Designing a minibinder for an Ignicoccus HAD-superfamily hydrolase

The target is a subfamily IIA HAD-superfamily hydrolase from Ignicoccus.

Target sequence: MGSALRWIIDLDGVVWKGKEIIWENVDAIKKLEGKKVFLTNKATSRWEVSRRLKEIGLEGEVVTSAYIASQFLKKRGVESAFAVGPSGLAEELVMAGIHLTEDEDLAQAVVAGLDAFLTYDKVARAASMIRKGALFVATNTDKTYPTERGLMPGAGSVVEAIRVASGKEPVVVGKPSRHAFEVASGGERDVIVIGDKMETDMKMALENGARGILVLTGVTREPPKEVPQGVTVVKTLKEVLGDETG

Starting binder sequence: MKIEEGDRLRIVYAPDEDSDDEDKLSAVVFVYNERGQFVRVYEYVIDDIEEFLESIDIDEDAIEVFEE

The structures and binding outcomes here are all predictions, with no experimental measurements behind them.

1. R10Y/E43I/F66Y alters the starting binder, our first template. Its Arg10 hydrogen-bonds to target Ser45 and forms salt bridges with Glu48 and Glu91, its Glu43 grazes target Val94, and its Phe66 rests on target Trp47 and Arg51. Could you kindly tell me whether these changes improve affinity? No, predicted affinity drops sharply, and the template stays. The variant finds no reliable placement. Losing a positive charge beside the target's glutamates is a plausible cause, though the changes are not separated here.

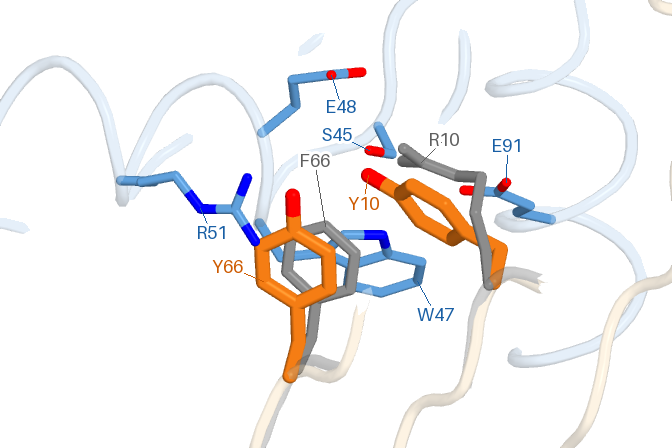
R10Y and F66Y laid onto the template's pose near target Ser45, Trp47, Glu48, Arg51 and Glu91, with old side chains gray, new ones orange and target residues blue. Throughout, dashed lines are the polar contacts of just the one model drawn; the text goes by what most predictions agree on, which may be fewer bonds.

2. G36I/E43Y/E64V replaces the binder's Gly36, a loop residue brushing target Phe117; Glu43, at the edge of target Val94; and Glu64, salt-bridged to target Arg51. Is this variant an upgrade or a downgrade? A large predicted downgrade, so it is set aside. It has no dependable binding position. A stiffer loop or the missing charge pair might contribute, but neither can be singled out.

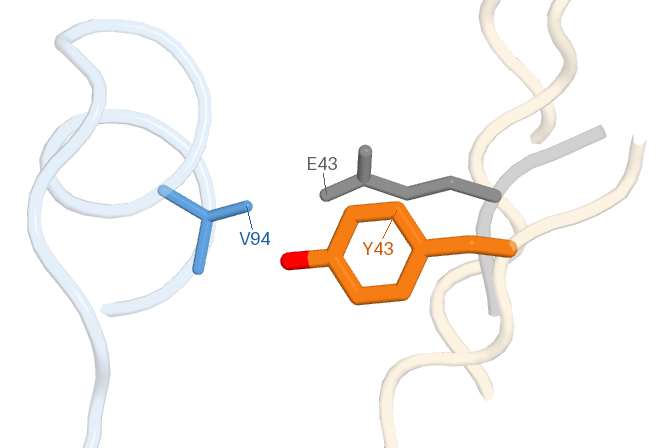
E43Y beside target Val94.

3. R10Q/F30L/R35N changes the binder's Arg10, partner of target Glu48 and Glu91; Phe30, which lies against target Glu91, Val94 and Met95; and Arg35, which leans on target Phe117. Should I expect a boost in binding? No, expect a steep decline, leaving the template as it is. No convincing complex emerges. Glutamine cannot form salt bridges and leucine lacks the flat ring, so both could be costly.

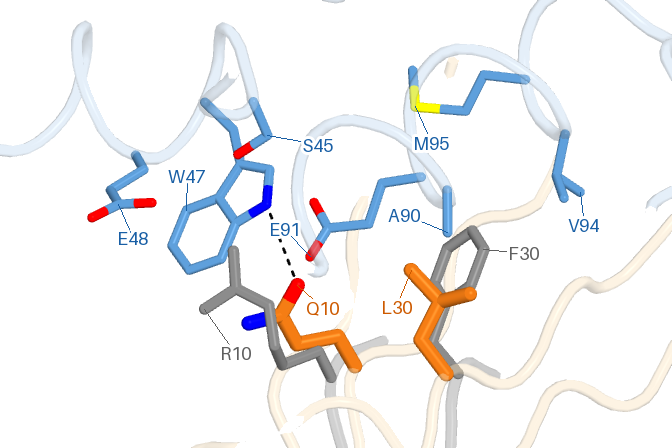
R10Q and F30L near target Glu48, Glu91, Val94 and Met95.

4. G36I returns alone, at the binder's loop glycine that brushes target Phe117. With this as the only difference from the template, would binding remain the same? No, it is predicted to decrease, and the change is dropped. Ile36 only skims target Lys122. The binder's Phe38 and Val39 gain contacts, but its Arg10 loses target Ser45 and its Val12 loses target Met95. The loop may need glycine's flexibility to seat the neighboring strands.

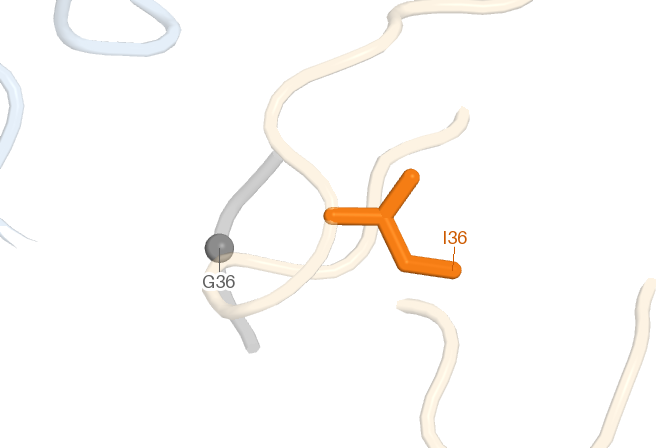
G36I, with the old binder laid onto the new pose and no target residue close enough to draw.

5. V12E puts an acid in the binder's first strand, where Val12 nestles against target Trp47 and Met95. Would you tell me whether it improves affinity? No, computed affinity falls a long way, and valine stays. The binder no longer docks with any certainty. Burying a carboxylate against these nonpolar side chains would probably strip away its water and offer little in return.

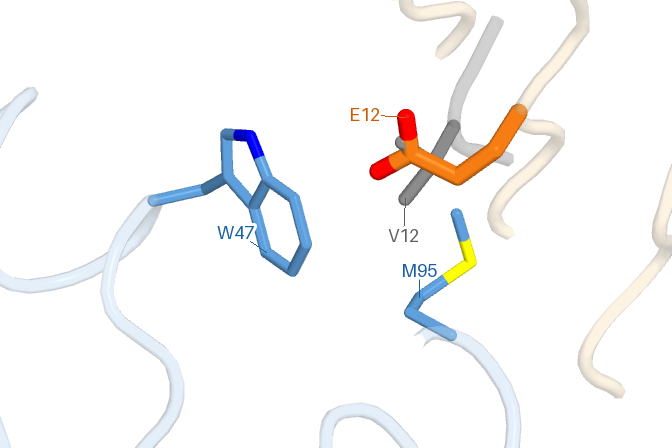
V12E beside target Trp47 and Met95.

6. F66Y, by itself, adds a hydroxyl to the binder's fourth-strand Phe66, which sits on target Trp47 and Arg51. For binding, is that an upgrade or a downgrade? Neither; it is a predicted sideways move and is not adopted. Tyr66 keeps the same partners, although the binder's Glu64 loses its salt bridge to target Arg51. Either ring seems adequate, which suggests that the collapse in step 1 involves the other changes.

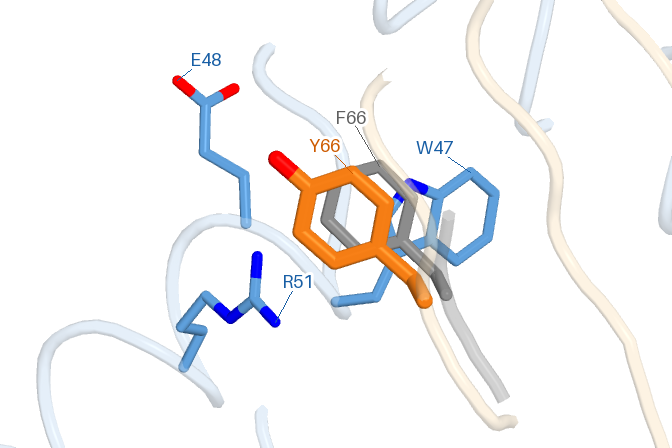
F66Y near target Trp47, Glu48 and Arg51.

7. R35V shortens the binder's loop residue Arg35, which leans on target Phe117. Is a boost in binding likely? No, expect essentially no change, so arginine remains. Val35 hardly reaches the target's ring. Since thinning this contact costs so little, it is probably peripheral.

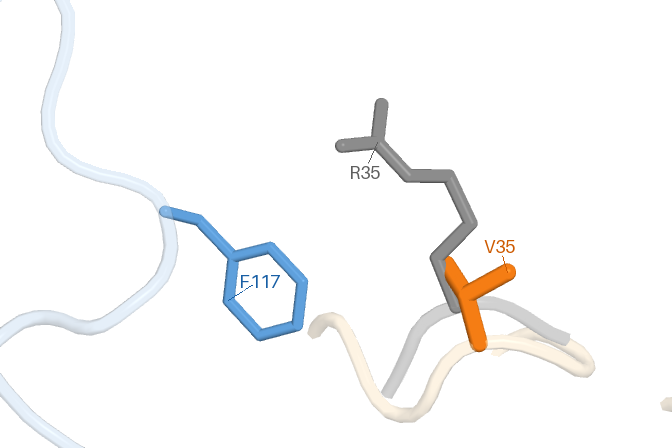
R35V beside target Phe117.

8. E68F replaces the binder's last residue, Glu68, which forms a salt bridge with target Arg46. If nothing else differed, would binding remain the same? No, it is predicted to increase, and this variant becomes the template. Phe68 settles against target Arg46, Trp47 and Ser50, while the binder's Glu64 and Phe66 add packing on that same helix. Elsewhere, binder Arg10, Val12 and Arg35 lose touch with target Ser45, Met95 and Phe117, respectively. A ring covering this surface is apparently worth more than a charge pair that is probably exposed to water.

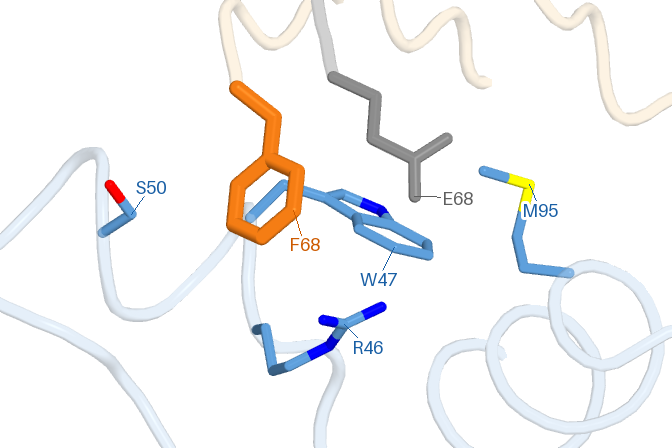
E68F near target Arg46, Trp47 and Ser50.

9. V65I enlarges the binder's Val65, a fourth-strand residue that just grazes target Arg51. May I ask whether this improves affinity? No, predicted affinity is steady, and the template keeps valine. Ile65 hydrogen-bonds to target Arg51 through the backbone, and the binder's Glu67 does likewise with target Lys54. Backbone bonds need no particular side chain, so the extra carbon probably adds little.

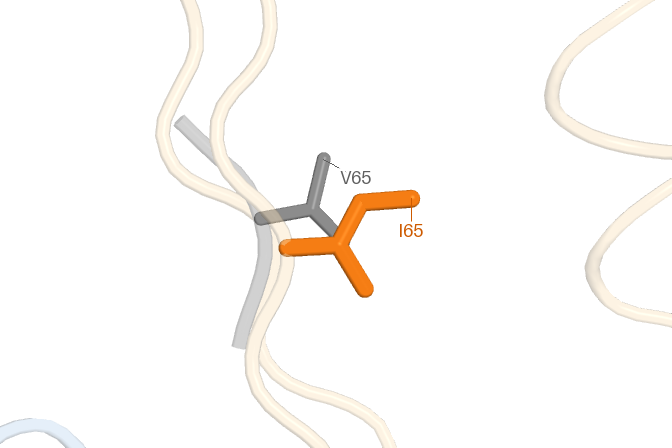
V65I, with no target residue close enough to draw.

10. R10K exchanges bases in the binder's first strand, where Arg10 pairs with target Glu48 and Glu91 and also packs against the latter. Is it an upgrade or a downgrade? Neither, by prediction, and arginine is retained. Lys10 preserves the salt bridges without the packing. Positive charge seems to be what counts, consistent with the poor showing of the variants carrying tyrosine or glutamine here.

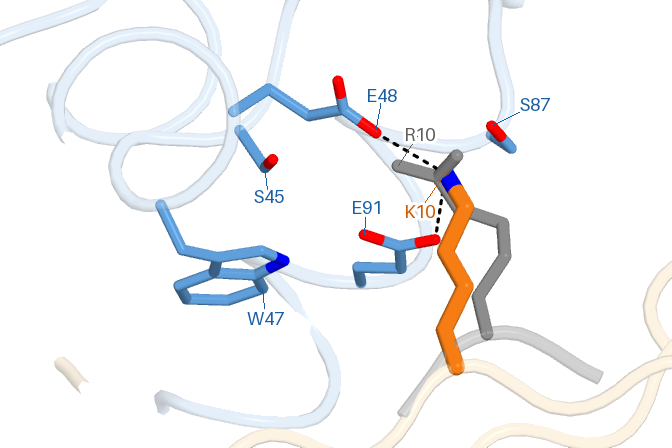
R10K near target Glu48 and Glu91.

11. F30V trims the binder's second-strand Phe30, whose ring spans target Glu91, Val94 and Met95. Should I expect better binding? No, expect a large decline, and the template is unchanged. Val30 reaches only target Glu91, and the binder takes up a different position. The ring probably anchors the sheet on this helix, and valine is too short to fill its place.

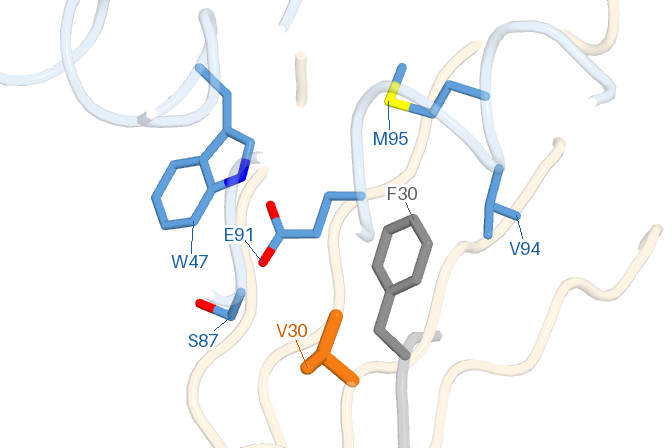
F30V near target Trp47, Glu91, Val94 and Met95.

12. E17D shortens the binder's Glu17, a loop residue with no lasting target contact. Were this the only difference, would binding remain the same? Yes, it is expected to stay about level, and the change is not kept. Asp17 is equally uninvolved. The binder's Phe30 picks up target Trp47, but it also does so in steps 9 and 10, so this probably reflects small variations between models.

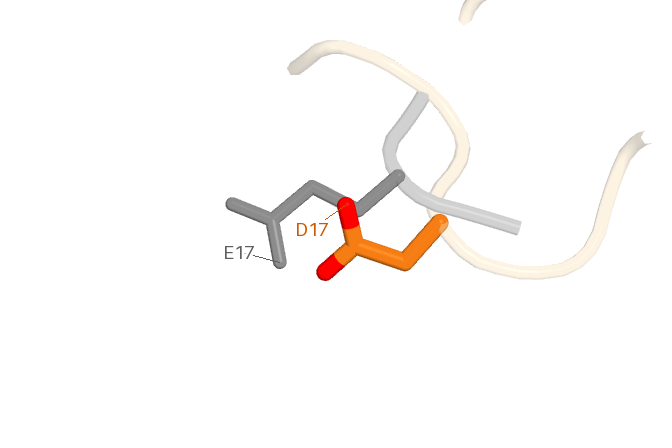
E17D, with no target residue near enough to show.

13. E5D/A14Y/E43R changes the binder's Glu5 in a loop, Ala14 in the first strand and Glu43 in the third, none of which steadily touches the target in this template. Could you tell me whether affinity improves? Yes, predicted affinity improves, and all three changes enter the template. Asp5 still makes no contact, Tyr14 lightly touches target Met95, and Arg43 hydrogen-bonds to the backbone of target Val94. The binder's Phe30 trades target Met95 for Trp47, and its Glu67 forms a backbone bond with target Lys54. Arginine's long reach and hydrogen-bond donors offer a plausible explanation, but no change can take the credit alone.

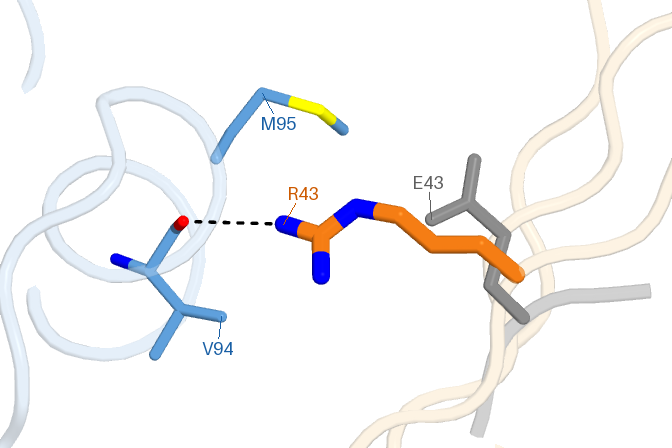
E43R near target Val94 and Met95.

14. F38M swaps a ring for a flexible chain at the binder's loop residue Phe38, which now rests on target Val94 and Leu100. For binding, is this an upgrade or a downgrade? A predicted upgrade, and it becomes the template. Met38 keeps those partners and adds target Ala90 and Glu91, while the binder's Phe30 regains target Met95. Methionine can presumably follow the contour of the helix better than a rigid ring.

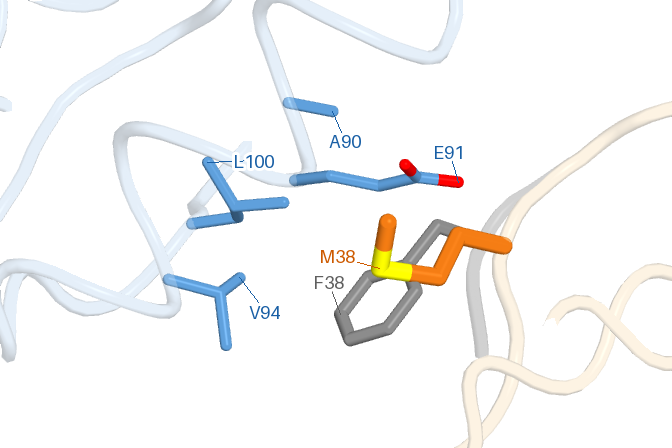
F38M among target Ala90, Glu91, Val94 and Leu100.

15. F66P puts proline in the binder's fourth strand, where Phe66 now covers target Trp47, Glu48 and Arg51. Should I look for a boost? No, a severe decline is expected, and phenylalanine stays. Pro66 holds only target Trp47. The binder's Glu64 loses its salt bridge to target Arg51, and its Val65 and Glu67 lose their backbone bonds to target Arg51 and Lys54. Unlike tyrosine, proline removes the aromatic surface and probably distorts the strand as well.

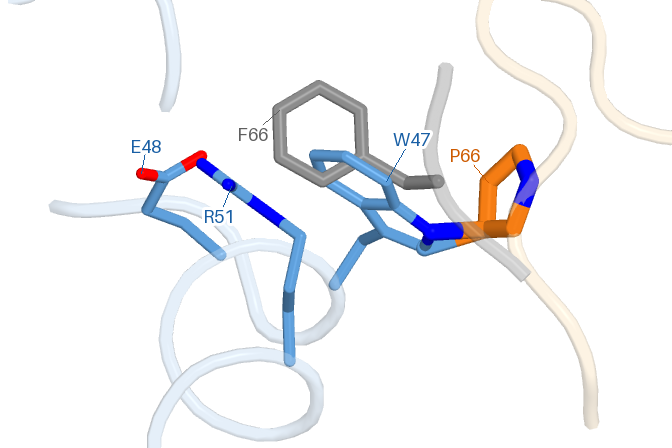
F66P near target Trp47, Glu48 and Arg51.

16. F30V comes up again, in a template whose Phe30 contacts target Trp47, Glu91, Val94 and Met95. With only this difference, would binding remain the same? No, it is predicted to decrease, and the change is discarded. Val30 again touches only target Glu91. The binder shifts, its Tyr32 hydrogen-bonding to target Ser87 instead of Glu91 and its Glu64 losing the salt bridge to target Arg51. The loss is milder than in step 11, perhaps because the intervening changes supply extra support.

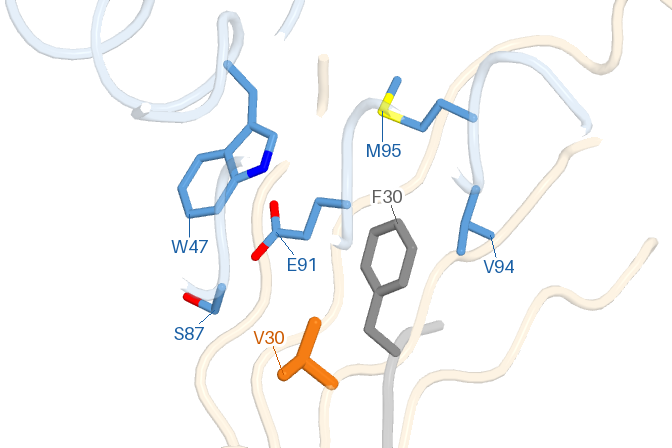
F30V in the later template, near target Trp47, Ser87, Glu91, Val94 and Met95.

The best design is the template from step 14, carrying E5D/A14Y/F38M/E43R/E68F. It has a confidently modelled interface and is predicted to bind far better than the starting binder.

Final binder sequence: MKIEDGDRLRIVYYPDEDSDDEDKLSAVVFVYNERGQMVRVYRYVIDDIEEFLESIDIDEDAIEVFEF

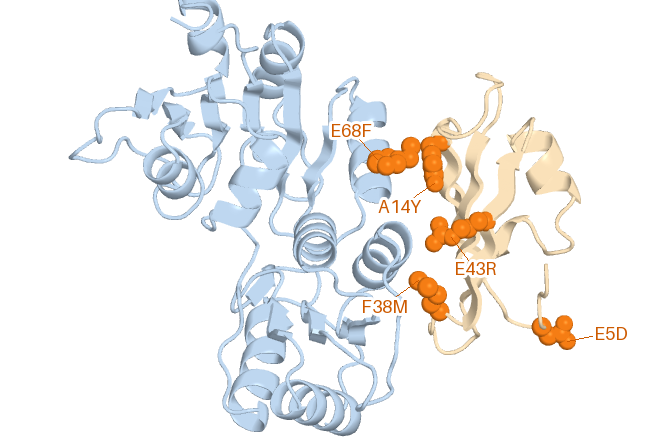
The whole final complex, with the target pale blue, the binder pale orange and the side chains that differ from the start as orange spheres.

For this target, the predictions favor a sheet that lays nonpolar side chains across two helices. On the helix bearing target Glu91, Val94 and Met95, they favor a phenylalanine at binder position 30 and a flexible methionine at 38, with binder Val28, Tyr32 and Val41 alongside. On the helix bearing target Arg46, Trp47 and Arg51, they favor aromatic rings at binder positions 66 and 68, a nonpolar residue at 12, and an undistorted fourth strand for backbone hydrogen bonds. Binder position 10 appears to need arginine or lysine to pair with target Glu48 and Glu91. Tyr14 and Arg43 in the binder are supported only as part of a joint change.

The predictions argue against shrinking binder Phe30 to valine, placing an acid at 12, putting proline at 66 or replacing Gly36 with isoleucine. The changes tried singly at binder positions 17, 35 and 65 make little difference to predicted binding.